The target is DnaJ homolog subfamily B member 9, a J-domain co-chaperone that works with the Hsp70 chaperone BiP in the endoplasmic reticulum. The binder is an antibody Fv, one heavy and one light variable domain, and its residues are numbered straight along each chain rather than by an antibody scheme.

Target sequence: MANKRDYYEILGIKRNASEKEIKKAFRNLAIKYHPDKNKDPGAEDKFREIATAYDVLSDKEKRKQYDQFGETDNMANKFTNANFQDIFSNFEDIFQMW

Starting antibody, heavy then light chain: VH: EVQLVESGGGVVQPGRSLRLSCAASGFTDNILGMHWVRQAPGKGPEWVAVIIVMFNSIHSADSVKGRFTISRDNSFNTLYLQMNSLGPEDTAVYYCARVGYEIDSDGEVNIKHFWGQGTLVTVSS VL: QSVLTQPPSVSGAPGQRVTISCTGSSSFNLEEEDVHWYQQLPGRAPKLLIFDDDDRPSGVPDRFSGSKSGTSASLAITGLQTEDEAYYYCQSADTSKFVQVFGGGTKVTVL

Folding the sequences together gives this model.
Amino acid sequence: MANKRDYYEILGIKRNASEKEIKKAFRNLAIKYHPDKNKDPGAEDKFREIATAYDVLSDKEKRKQYDQFGETDNMANKFTNANFQDIFSNFEDIFQMW
Amino acid sequence: EVQLVESGGGVVQPGRSLRLSCAASGFTDNILGMHWVRQAPGKGPEWVAVIIVMFNSIHSADSVKGRFTISRDNSFNTLYLQMNSLGPEDTAVYYCARVGYEIDSDGEVNIKHFWGQGTLVTVSS
Amino acid sequence: QSVLTQPPSVSGAPGQRVTISCTGSSSFNLEEEDVHWYQQLPGRAPKLLIFDDDDRPSGVPDRFSGSKSGTSASLAITGLQTEDEAYYYCQSADTSKFVQVFGGGTKVTVL
Repeated sequence: MANKRDYYEILGIKRNASEKEIKKAFRNLAIKYHPDKNKDPGAEDKFREIATAYDVLSDKEKRKQYDQFGETDNMANKFTNANFQDIFSNFEDIFQMW
Repeated sequence: EVQLVESGGGVVQPGRSLRLSCAASGFTDNILGMHWVRQAPGKGPEWVAVIIVMFNSIHSADSVKGRFTISRDNSFNTLYLQMNSLGPEDTAVYYCARVGYEIDSDGEVNIKHFWGQGTLVTVSS
Repeated sequence: QSVLTQPPSVSGAPGQRVTISCTGSSSFNLEEEDVHWYQQLPGRAPKLLIFDDDDRPSGVPDRFSGSKSGTSASLAITGLQTEDEAYYYCQSADTSKFVQVFGGGTKVTVL
């Protein structure tokens, strides 16, 4: 069994985090790992990991399932092999900053 | 010192066009987006348009869609608003607003907002 | 397009607390969208005062605070001072439509 980091740990938030806290954590991490600013090897893999966690925790039903049963293959595979641009385009709405 | 300076405002007749500019200088943070926001006399602000730099995407208010076009130059120093088919309802002070970020020594992302002082557009026959 | 509703004015004596409400509509629910607050002094551009419901930018005094409960947001000013006399606007986004919306504004008068 592979050791996987918990989605709450990946976003750096508590298990009882509010929807607002989840959104804010993802937005800050996405900025941090954006390829325009972050050239580290593995930044894309890190971003994929962050996006996977957010996709699950930001949806009430997926979060409930994750909290009860842990990560499923459908959750884990959503962004497999997707590049930065493809993943990032899913989240434009949370970057409608003023 | 950071500055956003709007220019290009003036008095024009209905049906005419104007092009507004917003010159940015002194910014050391990373850009996230730029907006045009207008404020008619005695009223609250009304959002007009945005460039979301991270997505290279543009969005505008329904009230100006098809008539106004937001753009910027490749140097990221100047924002434009092309305003066509102007009417009296477009009379307002037009503000340029910039959203940026810095990453502090603790690794925290800090969002920065800055507004220019505005340029007045008056549409009058 | 949604409309954010604010009271037209509130007033208080120096040292007192005032609150300003910001309410969405049947077509725009604030509960799931971030609310931001701006102060506008006469003849000046708006200045960000509170963002993301309750976060305060560096340099904004802690006597300004924001909150949101259900479909309503609130800005509180404690220890009211004469320089707080200004217009205050709430702002949010309808993220499904990629649009920004502002409230009509509240004049704060210091008595």

The site has two faces. One is a strongly basic helix, with target residues K20, K23, K24, R27 and K32 around the greasy I31, and with H34 and K37 in the loop beyond it. The other is the C-terminal end, where F88, F95 and W98 offer nonpolar surface beside the acids E92 and D93. The starting heavy chain lies mostly over the greasy parts, with M54 and F55 of CDR-H2 reaching F88 and F95. The light chain points aspartates at the lysines. Every structure here, and every verdict on binding, comes from computation rather than the bench, and any of it may be mistaken.

Trial 1 makes four heavy-chain mutations, L32I + I52V + Y101H + V109P. The combination is predicted to bind worse, so the starting antibody remains the template. In CDR-H1, L32 rests against target I31, while I32 only grazes it. In CDR-H2, I52 touches E92 and Q96, but V52 keeps just a marginal contact with E92, perhaps because valine is smaller. The two CDR-H3 changes hold their neighbors: H101 stays on I31, and P109 stays on N28 and I31. Nearby, the backbone hydrogen bond from heavy G107 to K32 disappears.

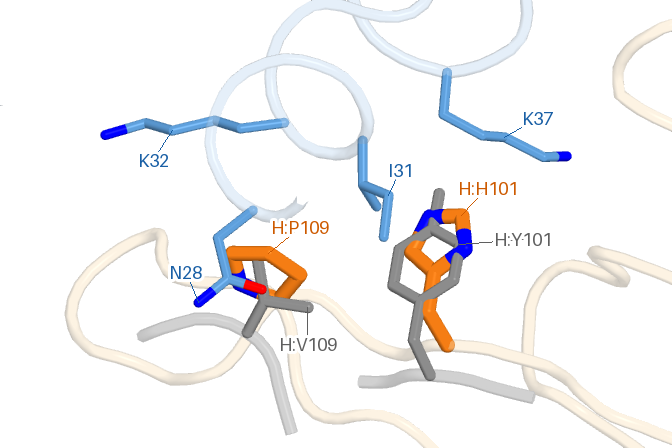
Heavy V109P and Y101H near target N28, I31, K32 and K37, with the old side chains in gray, the new ones in orange and the target's residues in blue. These views use one predicted model apiece and draw its polar contacts as dashes; the text follows the consensus of the predictions, so the two can differ.

Trial 2 combines heavy I103T with light D54E + F98E. The modelled interface deteriorates, and the template is unchanged. Light F98, in CDR-L3, lies against target E92 and Q96, and E98 loses both; a charged side chain probably cannot replace that nonpolar contact. In CDR-L2, D54 forms a salt bridge with K20 that E54 does not recover, even though the charge is the same. Heavy I103 has only a faint contact with K32 to lose. The heavy G107 bond to K32 goes as well, along with the contact between heavy V109 and N28.

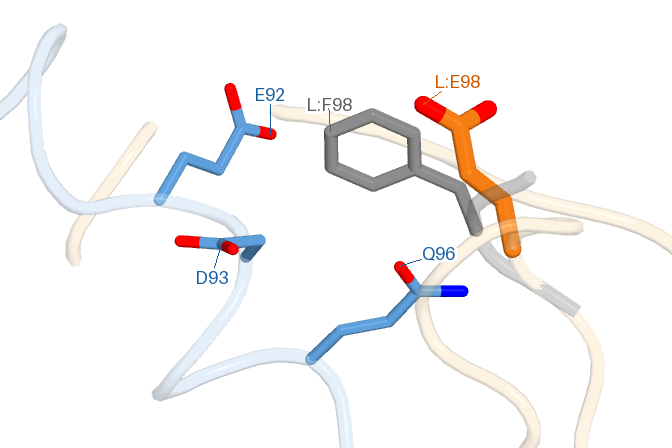
Light F98E near target E92, D93 and Q96.

Trial 3 brings together heavy I52R and light E32K + D34E + T95S. This version is predicted to bind better and becomes the template with all four mutations. Heavy I52 makes only nonpolar contact with E92 and Q96. The side chain of R52 instead hydrogen-bonds to the backbone of F95, Q96 and W98 and to the side chain of Q96, plausibly because arginine is long and polar. In CDR-L1, K32 gains a salt bridge with target E19, and E34 keeps the bridges of D34 to K23 and R27 while also reaching M97. In CDR-L3, S95 gives up its contacts with Q96 but hydrogen-bonds through its side chain to the backbone of D93. The four changes arrive together, so none can claim the gain alone.

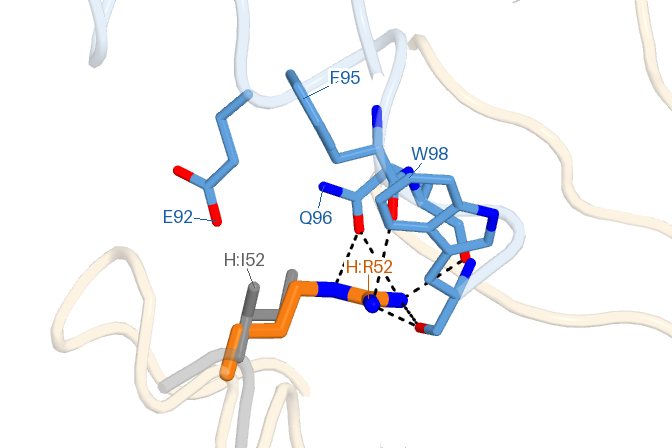
Heavy I52R near target E92, F95, Q96 and W98.

Trial 4 carries heavy M54V + I111M and light D55E. It is predicted to bind worse, and the template stays. Heavy M54 spans target I31, H34 and F88, whereas V54 holds only F88, probably because the shorter side chain cannot cover the same ground. In CDR-H3, I111 sits on W98 and M111 moves to M97. Light E55 preserves the salt bridge of D55 to K24, so its contacts give no sign of harm.

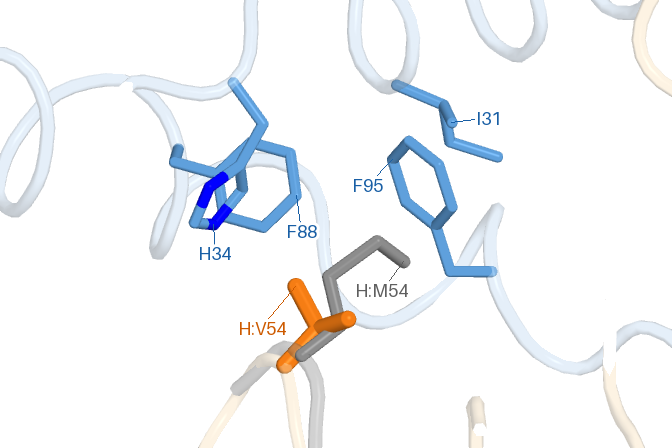
Heavy M54V near target I31, H34, F88 and F95.

Trial 5 joins heavy L32H + F55L to light S95T + F98W. The prediction is again for worse binding, and nothing is carried forward. Heavy L32 now leans on target W98, but H32 has just a slight contact with I31; swapping a greasy residue for a polar one is a likely cost. Heavy L55 retains all the neighbors of F55, namely F88, E92 and F95. Light T95 trades D93, including the hydrogen bond, for Q96, and light W98 drops D93 while keeping E92 and Q96. Heavy D29 gains a salt bridge with K37, but heavy N30 loses its own bond to K37 and heavy H59 loses its bond to E92.

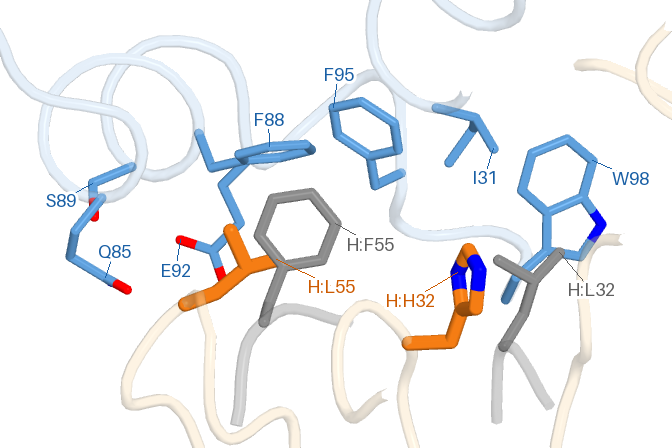
Heavy F55L and L32H near target I31, Q85, F88, S89, E92, F95 and W98.

Trial 6 tests heavy N30G + H59Y + Y101P with light E34Q. The modelled interface deteriorates, leaving the template in place. Light E34 bridges to K23 and R27, and Q34 keeps only its contact with M97, most likely because glutamine carries no charge. In CDR-H1, G30 loses the hydrogen bond and contact N30 has with K37. By contrast, Y59 keeps the bond to E92 and adds contact there, while P101 touches R27, I31 and W98 where Y101 touches only I31. The heavy G107 bond to K32 is lost too.

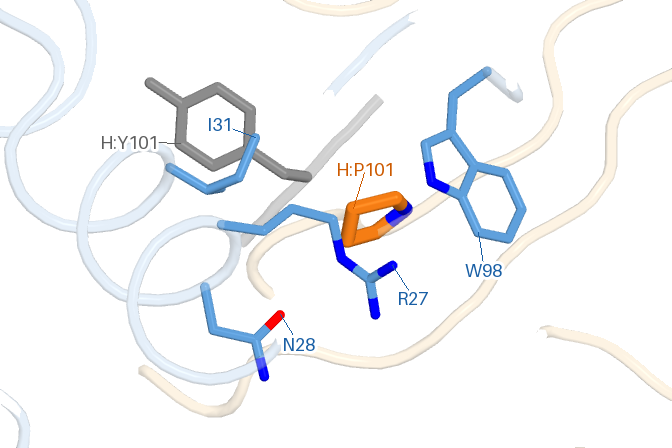
Heavy Y101P near target R27, N28, I31 and W98, with the old binder laid onto the new pose.

Trial 7 introduces heavy R52K + D106S + H113F and light S95T. Predicted binding is essentially unchanged, so the template is kept. K52 still hydrogen-bonds through its side chain to target backbone, now at E92 and F95, and adds a salt bridge with E92. Its retained positive charge may be why the exchange is tolerated. In CDR-H3, F113 finds M97 where H113 touches nothing, and residue 106 has no target contact either way. Light T95 touches D93 and Q96 but lacks the hydrogen bond made by S95.

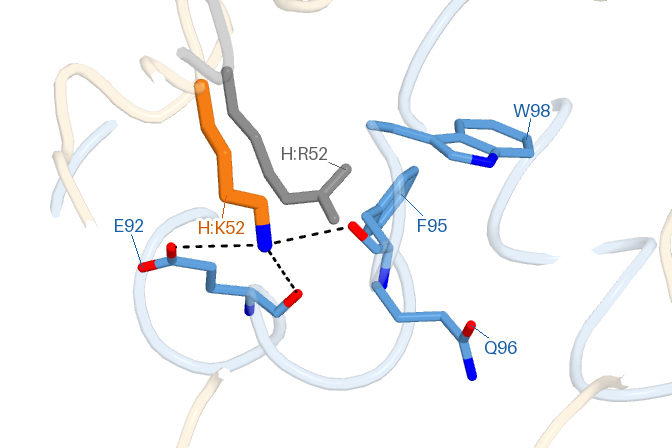
Heavy R52K near target E92, F95, Q96 and W98.

Trial 8 pairs heavy M54L + I103Y with light S95K. This set is predicted to bind worse, and the template does not move. L54 loses target I31 but keeps H34 and F88, and its backbone gains a hydrogen bond to H34. Y103 makes only slight contact with I31 and K32. Light K95 swaps the side-chain bond to D93 for a backbone bond to Q96. Elsewhere, heavy R52 gains a salt bridge with E92, while heavy G107 and light K32 lose backbone bonds to target K32 and K23. With gains and losses this mixed, the contacts do not clearly explain the result.

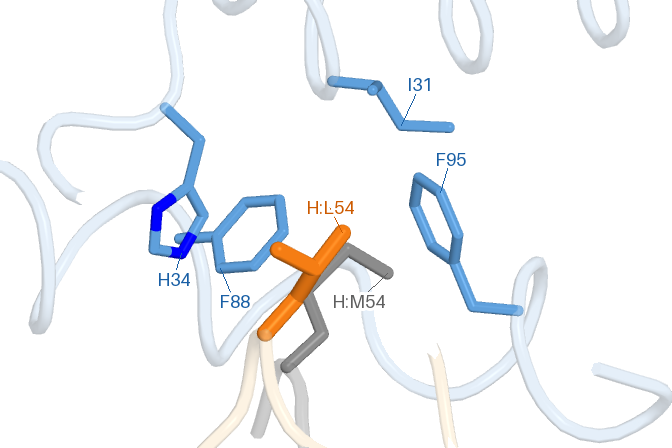
Heavy M54L near target I31, H34, F88 and F95.

Trial 9 applies heavy R52S + V99Q + G107A and light D55P. Worse binding is predicted, and the template stands. S52 loses every contact R52 makes with F95, Q96 and W98, presumably because serine is too short to reach them. In CDR-H3, Q99 keeps only a weak hold on M97 and W98, where V99 sits firmly on W98, and A107 loses the backbone bond to K32. Light P55 cannot form the salt bridge D55 has with K24.

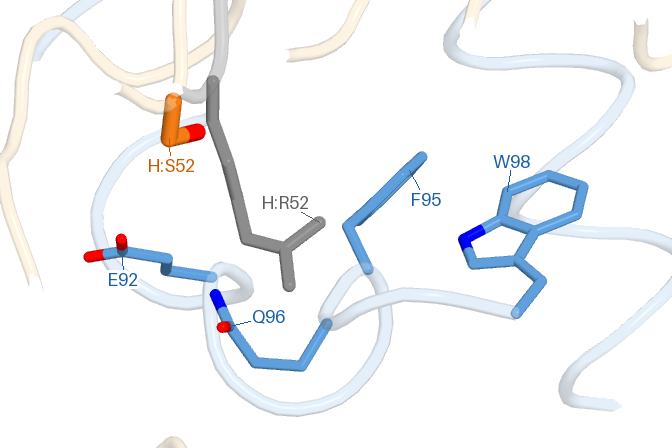
Heavy R52S near target E92, F95, Q96 and W98.

Trial 10 sets heavy G107Q beside light F51I + F98I. The predicted binding comes out about level, and the template is retained. Q107 still makes the backbone hydrogen bond to K32. Light I98 keeps Q96 but gives up E92 and D93; that it remains nonpolar may explain why so little changes. Light F51, a framework residue, has only slight contact with M97 and W98, and I51 has none.

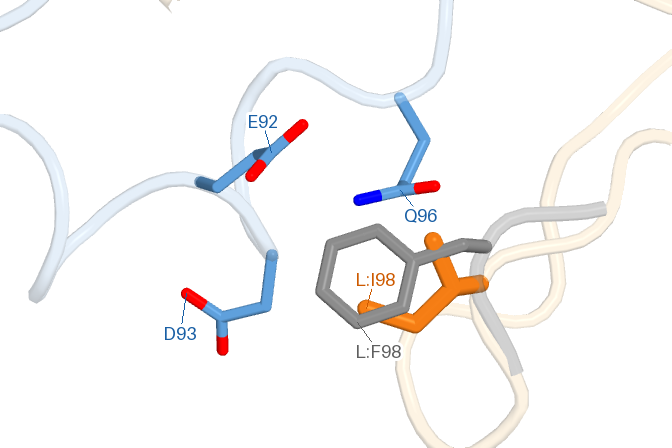
Light F98I near target E92, D93 and Q96.

Trial 11 includes heavy I103H and light E34Q + Q100N. The modelled interface deteriorates, and the template remains. Light Q34 again loses the salt bridges to K23 and R27, and this time M97 too, consistent with a need for negative charge beside these basic residues. In CDR-L3, the side chain of Q100 hydrogen-bonds to the backbone of Q96, while N100 has only glancing contact there. Heavy H103 touches nothing, and the heavy G107 bond to K32 is missing. New salt bridges from heavy R52 to E92 and from light D52 to R27 do not rescue the prediction.

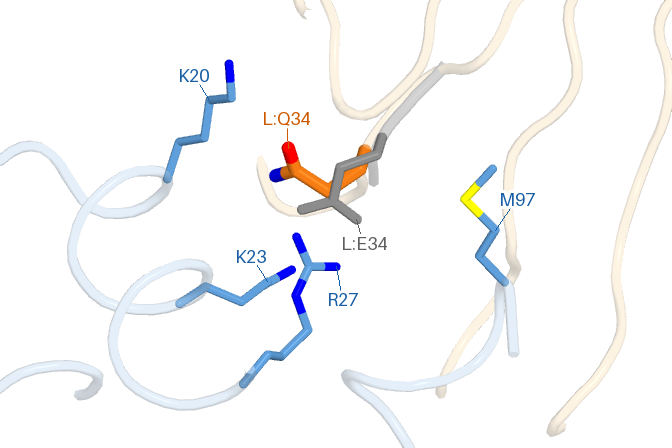
Light E34Q near target K20, K23, R27 and M97.

Trial 12 combines heavy G107Y + I111L with light D54N + S95A. It is predicted to bind worse and is not carried forward. Light N54 retains a hydrogen bond to K20 but not the salt bridge of D54, a probable cost of removing the charge. A95 still touches D93 without the hydrogen bond of S95. On the heavy chain, Y107 loses the backbone bond to K32, and L111 shifts from W98 to M97.

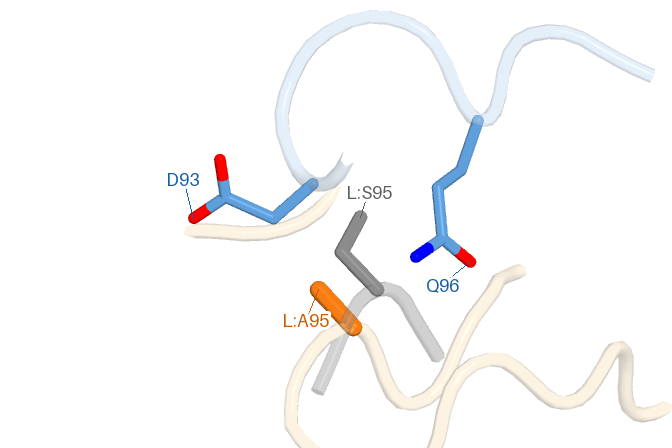
Light S95A near target D93 and Q96.

Trial 13 makes heavy I31V + S57T and light D55E. The set is predicted to bind better, and all three mutations enter the template. In CDR-H2, T57 keeps the hydrogen bond of S57 to target E92 and adds direct contact, plausibly through threonine's extra methyl group. Light E55 holds the same salt bridge to K24 as D55, and heavy residue 31 touches no target residue before or after. Light Q91 and A93 also settle against M97. Light D55E appears in a losing set earlier, so its own effect is unresolved.

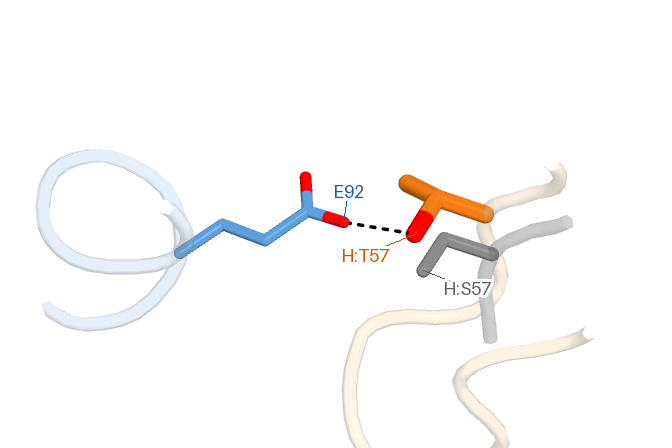
Heavy S57T near target E92.

Trial 14 places heavy R52E + Y101F alongside light F98L + Q100E. Binding is predicted to be far worse, and the template holds. E52 keeps only F95 and loses the whole hydrogen-bond network of R52, probably in part because an acid is poorly suited to a place beside E92. F101 stays on I31 and adds K37, while light L98 keeps E92 and D93 but not Q96. Light E100 touches Q96 without the hydrogen bond of Q100. The antibody also shifts on the target, and heavy M54 leaves F88 and F95, so the damage cannot be pinned on one residue.

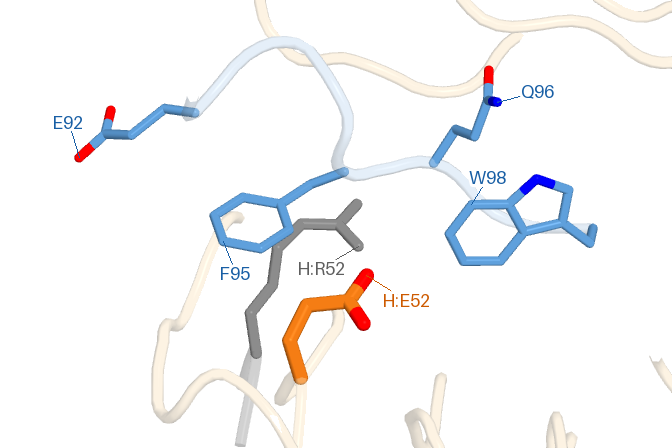
Heavy R52E near target E92, F95, Q96 and W98.

Trial 15 changes only the heavy chain, with M34L + F55L + G100D. The modelled interface improves, and all three mutations join the template. L55 keeps F88, E92 and F95, exchanges F91 for W98, and gains a backbone hydrogen bond to Q85. Residues 34 and 100 have no target contact before or after. Elsewhere, the side chain of heavy H35 now bonds to the backbone of W98, and the backbone of D29 to K37, although heavy M54 loses F88 and F95. F55L also sits in the losing set of trial 5, and the contacts do not settle how much it contributes here.

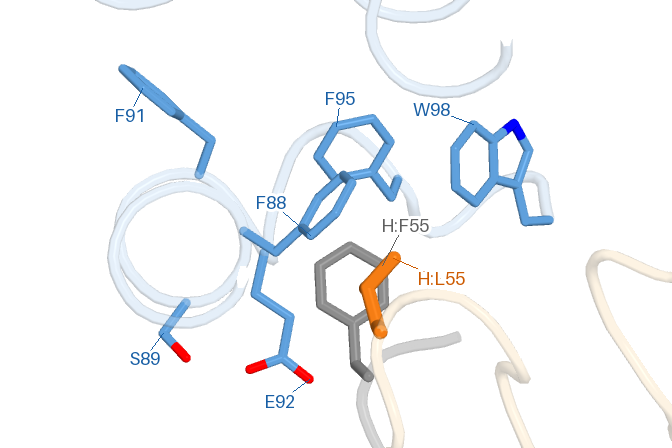
Heavy F55L near target F88, S89, F91, E92, F95 and W98.

Trial 16 alters heavy R52M + G107A and light D53S + D54Y. The outcome is a predicted large loss of binding, and the template is unchanged. M52 touches E92, F95 and Q96 but makes none of the hydrogen bonds of R52, as expected for a nonpolar side chain. Light S53 and Y54 both give up salt bridges with K20, so the light chain may share the blame. A107 keeps the backbone bond to K32.

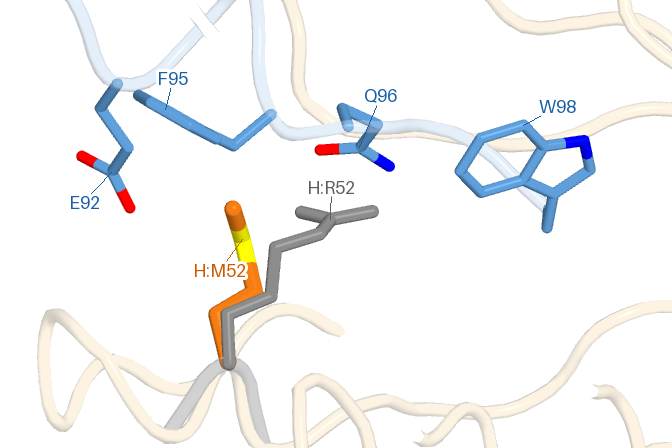
Heavy R52M near target E92, F95, Q96 and W98.

Trial 17 tries heavy H35R with light D54Y + F98K. It is predicted to bind worse, and the template survives. R35 hydrogen-bonds to the backbone of both M97 and W98, one more than H35. Light Y54 touches K20 but cannot form a salt bridge, a likely cost of losing the acid. Light K98 gains a salt bridge with E92 yet loses D93 and Q96. Heavy R52 also drops its bond to W98, and heavy T57 its contact with E92.

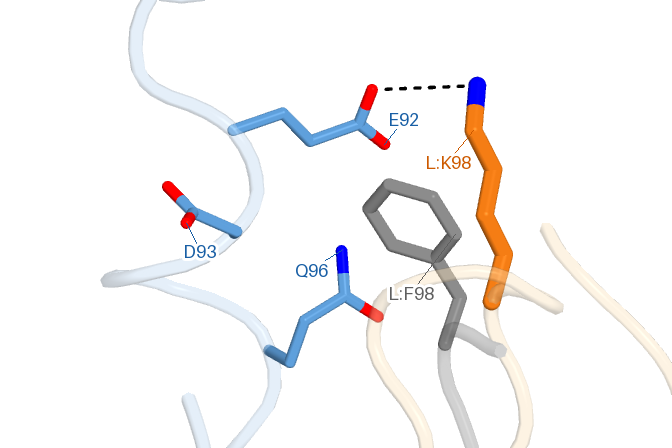
Light F98K near target E92, D93 and Q96.

The best design is therefore the template from trial 15, which combines the mutations of trials 3, 13 and 15. It is predicted to bind far better than the starting antibody.

Final antibody, heavy then light chain: VH: EVQLVESGGGVVQPGRSLRLSCAASGFTDNVLGLHWVRQAPGKGPEWVAVIRVMLNTIHSADSVKGRFTISRDNSFNTLYLQMNSLGPEDTAVYYCARVDYEIDSDGEVNIKHFWGQGTLVTVSS VL: QSVLTQPPSVSGAPGQRVTISCTGSSSFNLEKEEVHWYQQLPGRAPKLLIFDDDERPSGVPDRFSGSKSGTSASLAITGLQTEDEAYYYCQSADSSKFVQVFGGGTKVTVL

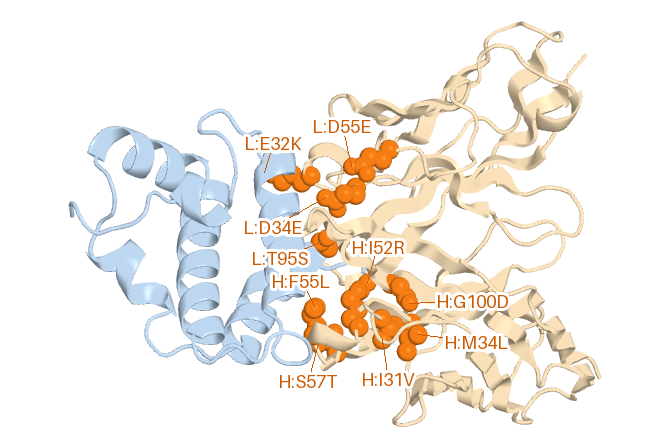
The whole final complex, with the target in pale blue, the binder in pale orange and the side chains that differ from the start as orange spheres.

For this target, the predictions favor a long, positively charged side chain at heavy 52, able to hydrogen-bond to the backbone near the C-terminus. Arginine does this in the best design and lysine is tolerated, while serine, glutamate and methionine all fall in losing sets. Around it, the predictions favor nonpolar residues: leucine at heavy 32, methionine at 54, and phenylalanine or leucine at 55. Threonine at heavy 57 and histidine at 59 serve E92.

On the light chain, the basic helix calls for acids at 34, 52, 53, 54 and 55. Glutamine at 34 loses in both of its trials, and at 54 even glutamate appears in a losing set, so charge alone may not be enough. Lysine at light 32 suits E19. Light 98 seems to want a nonpolar side chain, with phenylalanine the safest choice and isoleucine tolerated, and light 95 does best with a small polar one. Glutamine at light 100 is worth keeping for its bond to Q96.

The main things to avoid are an acid or a nonpolar residue at heavy 52, lost negative charge opposite the lysines, and charge at light 98. Because the mutations are always tested in groups, each of these lessons is a well-supported suspicion rather than an isolated effect.